Changing an antibody against a Streptomyces CdiI protein

The target is a CdiI immunity protein domain-containing protein from Streptomyces.

Target sequence: MAVPHEDLVQMITDILSPKAAVRDRAADTTTDLTSSYSEEDVRVLVRALAAAAALESNQSALEAQLHAISEIDVTGLAHPDDFYYLRQINRETLPEQLEEYLRDLFEE

Starting antibody, with heavy chain (HC) and light chain (LC) each numbered sequentially: VH: QVQLVQSGAEVKKPGASVKVSCKASGYNFTSYIMNWVRQAPGQGLEWMGEIAIGIDEAYYDEKFQGRVTMTRDTSISTAYMELSRLRSDDTAVYYCARGKDHLWDSLLYWGQGTTVTVSS VL: DIQMTQSPSFLSASVGDRVTITCRASQSISNYLAWYQQKPEKAPKRLIYKASSLESGVPSRFSGSGSGTEFTLTISSLQPEDFATYYCQQYYNLPETFGQGTKLEIK

Here is the predicted structure of the unmutated complex.
């Protein structure tokens, strides 16, 4: 079962919002619907969340984005290249608990 | 079996451009990052950048920003590195390389290298 | 950028010797460090990944250790085929960076 197109567009718009509070809430909201996503939905959402995370300066929004990616990845529907922008996150300034999300996604 | 086969040696004059190809086989080309590394004669290894093949997104080391372009053609499983405005200190062997895993990995599979000589 | 500093830059040793090469990162890289062996006119060969994991097919006389900022490659009993240049590399952050290399020559 897929998410309606207009809902998906709105989710992506909010994920990439210029306002950190909107990005934070949008990321959290993506985890409410994980059983409903098609493969295409998952791939687009993971790419959008990863792109937002790579540019994110607000730690609460970043945590929400990484958590959402981890929850959506449980579907097994994302492709390896959908995560690419996470590689551009500066890990040396990342708090340990957030760095853990990256290790868990790509190690083992 | 993963194999990376690069284009042949090039001799160029200063100010020209070179485009090196790297043909991949034995794996799903669009699922991995391709890296480009060079080595000047008698010098160490220098990472130039990478391209995420599946999404056609590249990241370049600052030293090459504005002179390097990394591309790919998925229909022939081939990655490319183009370096413009060549100078004599761009004389090097250029390698394509790929990790075993997808994102955070070091470089397991290497092409044979392409010698580029820049001389007047 | 994370700078990788190898020492020594040059090492002369005899067959059978135990040799140690060190690599220091300018910032913590956790265990995201690889070691490569390169022989003249050949592409580098990965020996070690994740600081201490031995790549399949690499002889057990090679070992790696360390985490954070200080890392070592050890060859427990040097063989004739081990004379080469060795590089460390961090892959924790972009851009990835290599150490300057250690040339290991026969004494």
């Amino acid at each position: 079962m897929a998410v309606p197109h207009e809902d998906l567009v709105q989710m992506i718009t909010d994920i990439l919002s210029p306002k950190a509070a909107v990005r934070d809430r949008a990321a959290d909201t993506t985890t409410d619907l994980t059983s409903s996503y098609s493969e295409e939905d998952v791939r687009v959402l993971v790419r959008a969340l990863a792109a937002a995370a790579a540019l994110e300066s607000n730690q609460s929004a970043l945590e929400a984005q990484l958590h959402a990616i981890s929850e959506i990845d449980v579907t097994g529907l994302a492709h390896p290249d959908d995560f690419y922008y996470l590689r551009q996150i500066n890990r040396e300034t990342l708090p340990e608990q957030l760095e853990e999300y990256l290790r868990d996604l790509f190690e083992e | 079996q993963v194999q990376l086969v690069q284009s042949g040696a090039e001799v160029k004059k200063p100010g020209a451009s070179v485009k090196v190809s790297c043909k991949a086989s034995g794996y799903n080309f669009t699922s991995y990052i391709m890296n480009w590394v060079r080595q000047a004669p008698g010098q160490g290894l220098e990472w130039m950048g990478e391209i995420a093949i599946g999404i056609d997104e590249a990241y370049y080391d600052e030293k090459f920003q504005g002179r390097v372009t990394m591309t790919r053609d998925t229909s022939i499983s081939t990655a490319y590195m183009e370096l413009s405005r060549l100078r004599s200190d761009d004389t090097a062997v250029y390698y394509c390389a790929r990790g075993k895993d997808h994102l955070w990995d070091s470089l397991l599979y290497w092409g044979q290298g392409t010698t580029v000589t820049v001389s007047s | 950028d994370i700078q990788m500093t190898q020492s020594p830059s040059f090492l002369s040793a005899s067959v059978g010797d135990r040799v140690t090469i060190t690599c220091r990162a300018s910032q913590s890289i956790s265990n995201y460090l690889a070691w490569y062996q390169q022989k003249p006119e050949k592409a580098p060969k990965r020996l070690i990944y994740k600081a201490s994991s031995l790549e399949s097919g690499v002889p057990s006389r090679f070992s790696g250790s360390g985490s954070g900022t200080e890392f070592t490659l050890t060859i427990s009993s040097l063989q004739p085929e081990d004379f080469a240049t060795y590089y460390c590399q961090q892959y924790y952050n972009l851009p990835e960076t290599f150490g300057q290399g250690t040339k290991l020559e026969i004494k």

Every structure and binding outcome here is computed rather than measured.

1. HC I33 rests against target Y84, and LC N93 hydrogen-bonds to target N90 and the R91 backbone. By your best estimate, does changing I to P at HC position 33 and N to R at LC position 93 strengthen, weaken or preserve binding? Result: Weakens, by this prediction, so the start remains the running best. Proline meets target D81 and arginine pairs with target E92, apparently poor substitutes for the old contacts.

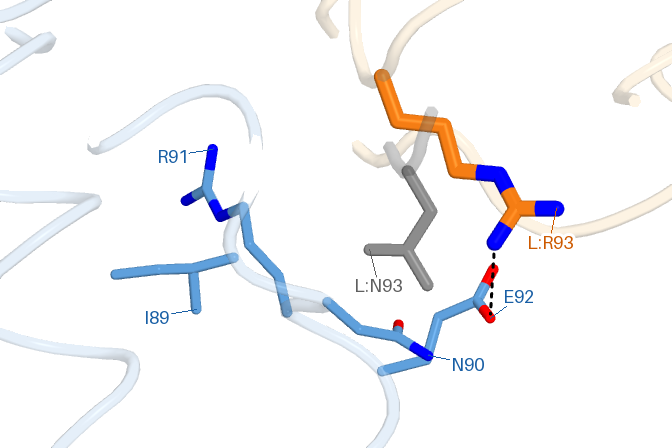
N to R at LC position 93 beside target I89, N90, R91 and E92, with the old side chain gray, the new orange and the target blue. Only one of the repeated predictions is pictured each time, with dashes for its possible hydrogen bonds; only those that persist from model to model count as bonds in the text.

2. HC A52 and I55 both touch target Y84, and the isoleucine also reaches target D81. With A to S at position 52 and I to L at position 55, would you call the mutant stronger or weaker? Result: Predicted stronger, and it becomes the running best. Serine stays against target Y84, while leucine spans target R47, Y84 and Y85. Its different branching may suit these tyrosines, though neither change is tested alone.

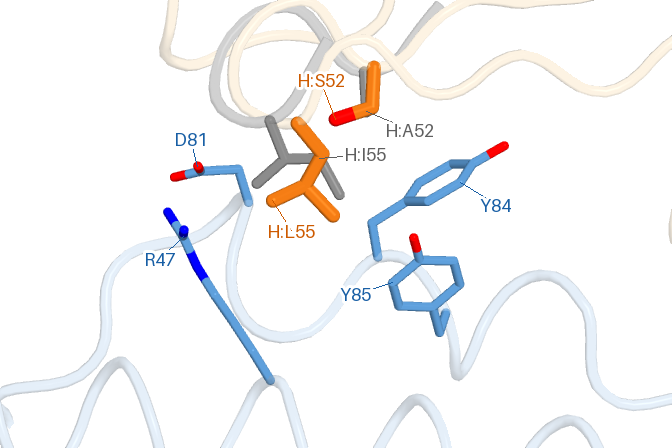
A to S at HC position 52 and I to L at 55, with target R47, D81, Y84 and Y85.

3. HC W104 covers target L86, R87, R91, L102 and F106. LC Y32 grazes target R91 and R103, and LC K50 meets target E108. Will binding loosen after W to N at HC position 104, Y to W at LC position 32 and K to Y at LC position 50? Result: Yes, greatly, in the prediction. Asparagine hydrogen-bonds to target R87 and touches F106, but probably supplies too little nonpolar surface.

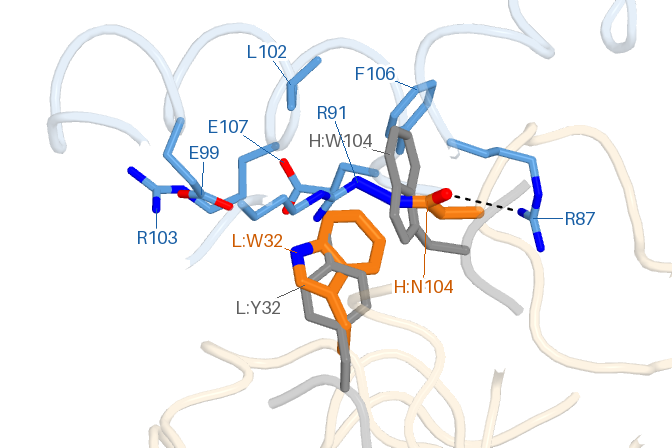
W to N at HC position 104 and Y to W at LC position 32, with target R87, F106 and E107.

4. LC Y92 lies against target R91 and hydrogen-bonds to target E99, while LC E96 forms a salt bridge with target R87. Before we order Y to E at position 92 and E to Y at position 96, tell me: do they hurt? Result: Yes, predicted binding suffers. Glutamate approaches the like-charged target E92, and tyrosine offers target R87 only a hydrogen bond, suggesting poorer charge matching.

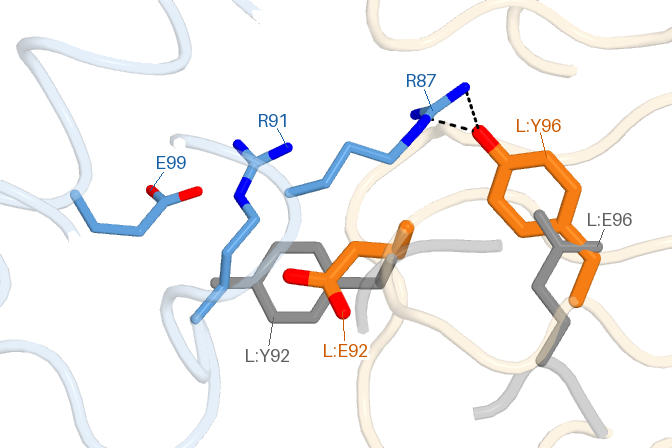
Y to E at LC position 92 and E to Y at 96, with target R87, R91 and E99.

5. LC Y32 only skims the target, whereas LC N93 bonds to target N90 and R91. What is your estimate for Y to H at position 32 with N to D at position 93? Result: Modelled binding weakens. Histidine hydrogen-bonds to target E107, but aspartate loses target N90 and brings negative charge near E92, a possible cost.

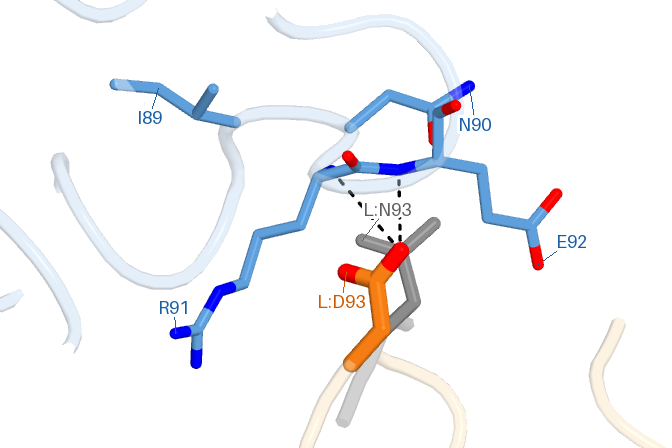
N to D at LC position 93, with target N90, R91 and E92.

6. HC Y59 touches target Q88. Would Y to L at position 59 make a stronger or weaker binder, alongside Y to V at the peripheral LC position 32 and N to D at the hydrogen-bonding LC position 93? Result: Neither; predicted binding is comparable, and the running best stands. Leucine reaches target Y84, R87 and Q88, perhaps offsetting aspartate's lost bonds and proximity to target E92.

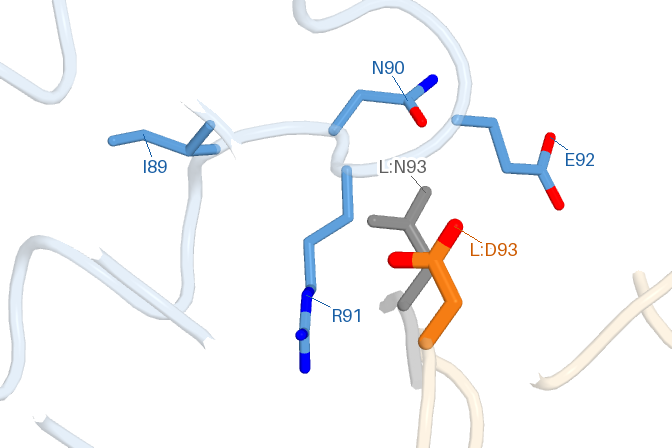
N to D at LC position 93, beside target I89 through E92.

7. HC I33 contacts target Y84, LC Y92 contacts target R91 and E99, and LC E96 pairs with target R87. Will binding loosen after I to Q at position 33, Y to K at position 92 and E to F at position 96? Result: Yes, as modelled. Glutamine hydrogen-bonds to target R87, but losing the salt bridge and the contact with target E99 probably outweighs that.

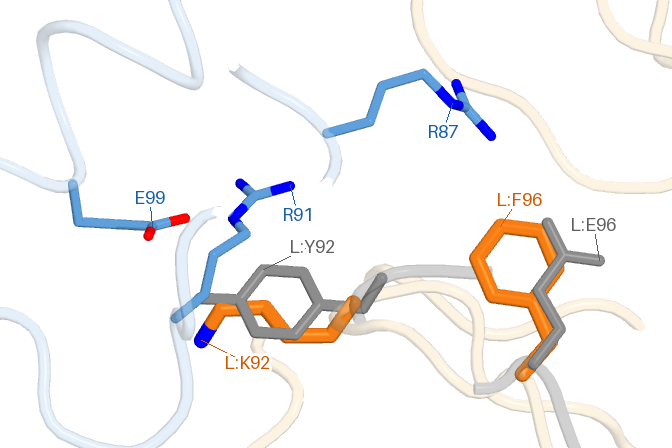
Y to K at LC position 92 and E to F at 96, with target R87, R91 and E99.

8. HC G54 brushes target D81, and LC L94 sits against target R87 and Q88. Before ordering, would you expect harm from G to N at position 54 and L to I at position 94? Result: Yes, computed binding suffers. Asparagine hydrogen-bonds to target D81 and isoleucine keeps leucine's partners, so the contacts do not explain the loss.

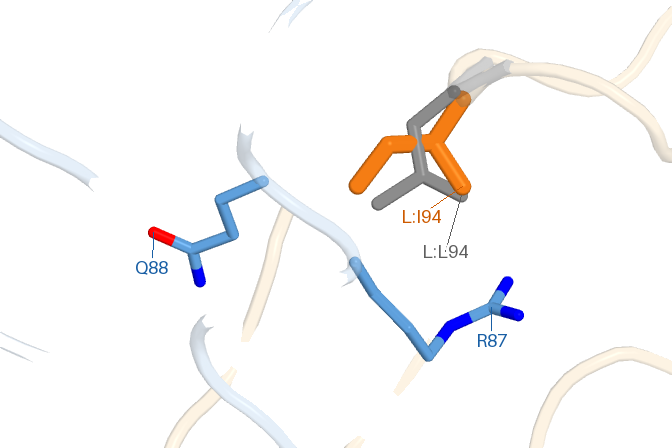
L to I at LC position 94, with target R87 and Q88.

9. LC S30 has no stable contact, LC Y32 has little, and LC Y92 engages target R91 and E99. How would you estimate S to Y at position 30, Y to Q at position 32 and Y to E at position 92? Result: Predicted binding weakens. The first two remain marginal. Glutamate pairs with target R91, apparently too little to repay the lost hydrogen bonds to target E99 and N90.

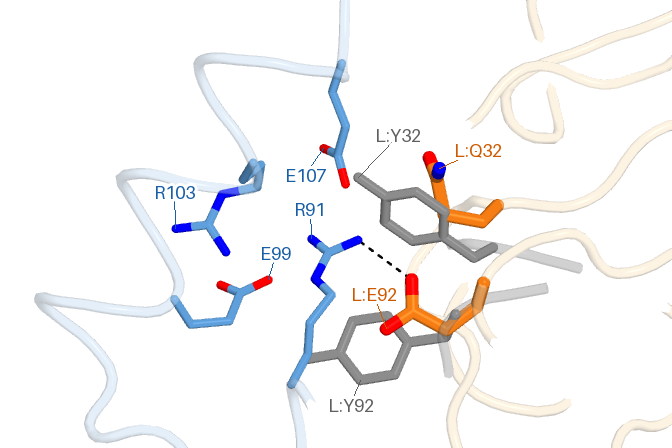
Y to E at LC position 92 and Y to Q at 32, with target R91, E99 and E107.

10. HC G54 grazes target D81, HC E57 touches target Y84 and hydrogen-bonds to Y85, and LC K50 meets target E108. Is a mutant with G to K at position 54, E to M at position 57 and K to H at position 50 stronger or weaker? Result: Far weaker, by prediction. Lysine nears the positive target R43, methionine loses the bond to target Y85, and histidine makes no lasting contact. All three may contribute.

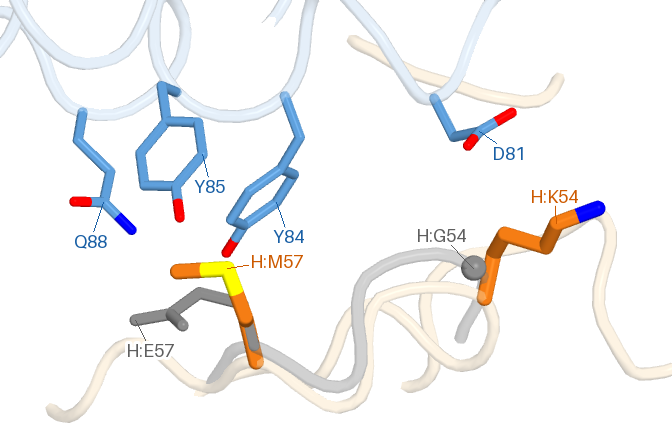
E to M at HC position 57 and G to K at 54, with target D81, Y84 and Y85.

11. LC Y92 hydrogen-bonds to target E99, and LC N93 to target N90 and R91. Will the target be held less tightly after Y to M at position 92 and N to Y at position 93? Result: Yes, less tightly in the model. Methionine still touches target R91, but those bonds vanish. Tyrosine only skims the target's N90 to E92 loop, possibly being too bulky.

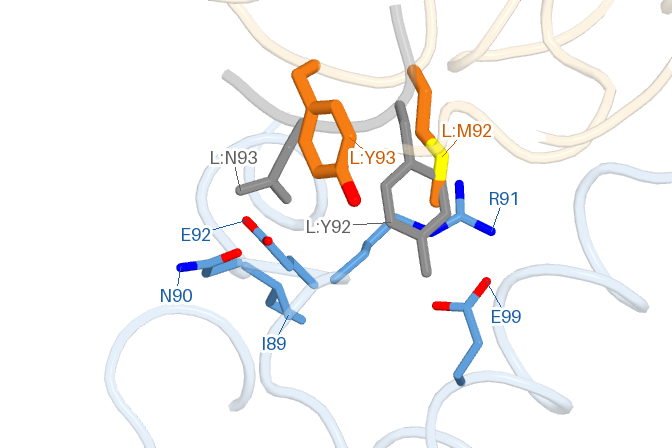
Y to M at LC position 92 and N to Y at 93, with target N90, R91, E92 and E99.

12. HC Y59 meets target Q88, HC W104 the patch around target F106, and LC N93 the loop at target N90. Before we order Y to N at position 59, W to Q at position 104 and N to W at position 93, do they hurt? Result: Yes, predicted binding falls. Asparagine bonds to target Y84 and glutamine to target R91, but reduced nonpolar packing and LC N93's lost bonds plausibly cost more.

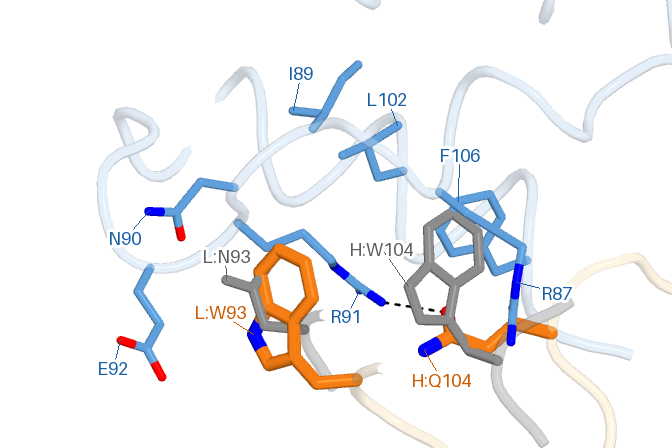
W to Q at HC position 104 and N to W at LC position 93, with target N90, R91 and F106.

13. HC L55 spans target R47, Y84 and Y85, LC N31 has no regular partner, and LC Y92 bonds to target E99. Do L to M at position 55, N to S at position 31 and Y to F at position 92 strengthen, weaken or preserve binding? Result: They preserve it, by this estimate, and are not kept. Methionine touches target R47, D81 and Y85. Phenylalanine retains target R91 without E99, suggesting that the ring matters more than its hydroxyl.

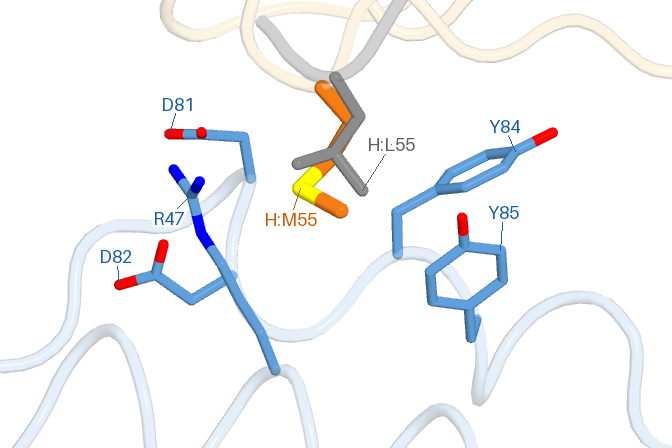
L to M at HC position 55, with target R47, D81, Y84 and Y85.

14. HC S31 brushes target P80, HC E57 engages target Y84 and Y85, and HC D101 lacks a stable contact. Would S to D at position 31, E to D at position 57 and D to K at position 101 give a stronger or weaker binder? Result: Predicted stronger, making this the running best. HC D31 settles against target P80 despite the like-charged target D81, and HC D57 keeps the bond to target Y85. Lysine bonds to the target's F106 backbone and touches E108, plausibly suiting this acidic tail.

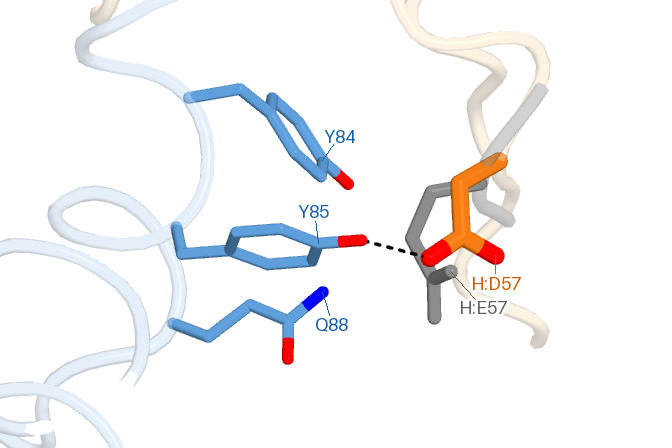
E to D at HC position 57, with target Y84, Y85 and Q88.

15. HC D56 has no lasting contact, HC H102 touches target P80, and HC W104 covers target L86, R87, R91 and F106. Will binding loosen after D to G at position 56, H to T at position 102 and W to L at position 104? Result: No, it is predicted to tighten, and this becomes the running best. Glycine makes no stable contact, and leucine keeps only target F106. Threonine adds hydrogen bonds to target E108, and the HC L103 backbone bonds to target R87, which may outweigh the lost packing.

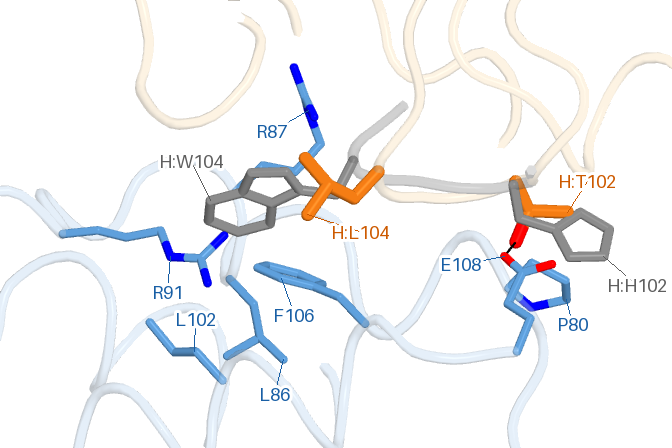
W to L at HC position 104 and H to T at 102, with target P80, R87, F106 and E108.

16. HC S52 meets target Y84, HC K101 now only grazes target E107 and E108, and HC L104 touches target F106. Before ordering S to A at position 52, K to D at position 101 and L to W at position 104, tell me: do these reversals hurt? Result: Yes, computed binding suffers. Tryptophan regains its broad contacts, but LC K50 loses its salt bridge to target E107 and LC Y92 loses target E99. Aspartate may also suit the acidic tail poorly.

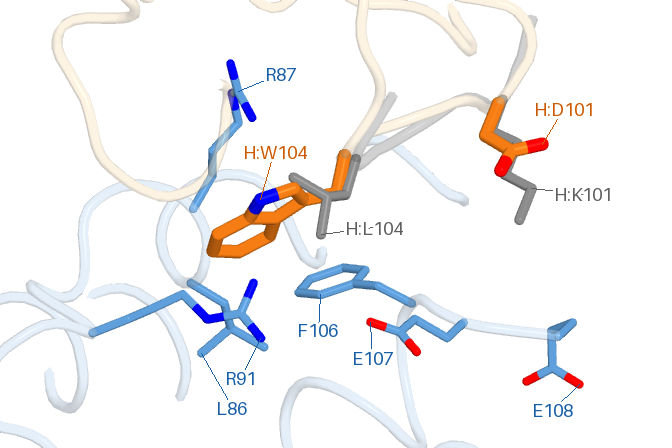
L to W at HC position 104 and K to D at 101, with target R87, F106, E107 and E108.

17. HC I33 rests on target Y84, and LC Y92 on target R91 and E99. What is your estimate for I to Y at position 33 with Y to L at position 92? Result: Predicted binding weakens greatly. Tyrosine still meets target Y84, but leucine loses target E99. HC E50's hydrogen bond to target Y84 and HC L103's to target R87 disappear, perhaps through crowding by the new ring.

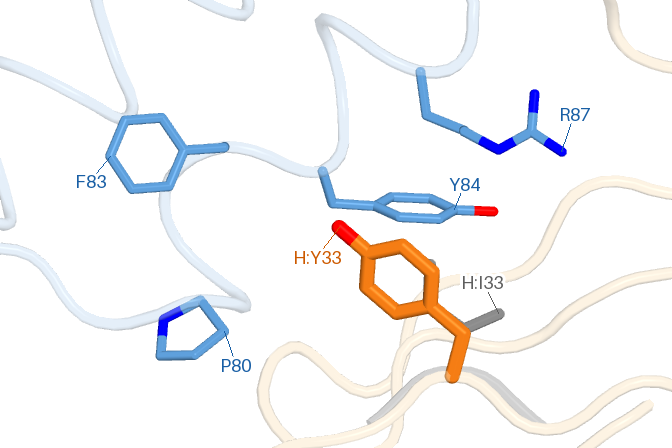
I to Y at HC position 33, with target P80, F83, Y84 and R87.

The best design is mutant 15, which also carries the changes of mutants 2 and 14 and is predicted to bind far better than the start: VH: QVQLVQSGAEVKKPGASVKVSCKASGYNFTDYIMNWVRQAPGQGLEWMGEISIGLGDAYYDEKFQGRVTMTRDTSISTAYMELSRLRSDDTAVYYCARGKKTLLDSLLYWGQGTTVTVSS VL: DIQMTQSPSFLSASVGDRVTITCRASQSISNYLAWYQQKPEKAPKRLIYKASSLESGVPSRFSGSGSGTEFTLTISSLQPEDFATYYCQQYYNLPETFGQGTKLEIK

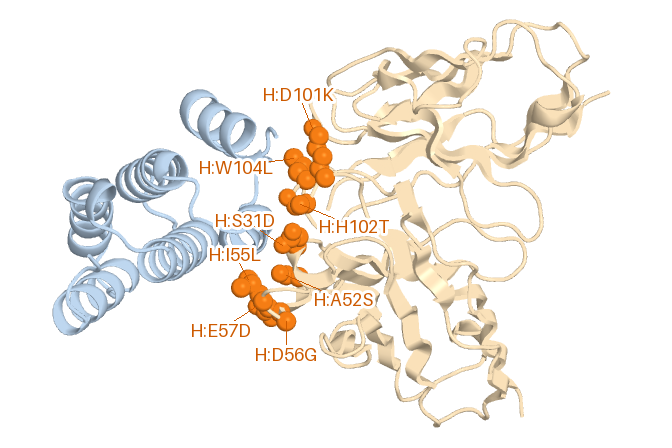
The final complex, with the target pale blue, the binder pale orange and changed side chains as orange spheres.

What does this target want? The predictions favor aliphatic side chains at HC 33 and 55 against target Y84, and at HC 103 and 104 against target F106. They favor acids at HC 50 and LC 96 around target R87, and a hydrogen-bonding acid at HC 57 for target Y85. Near the target's acidic tail, they favor lysines at LC 50 and HC 101 and threonine at HC 102. Target N90 and R91 appear best served by an aromatic ring at LC 92 and asparagine at LC 93.

The predictions discourage proline, glutamine or tyrosine at HC 33, amides at HC 104, bulky residues at LC 93, and replacing HC G54 or LC E96. Because every mutant combines changes, each of these preferences remains an inference.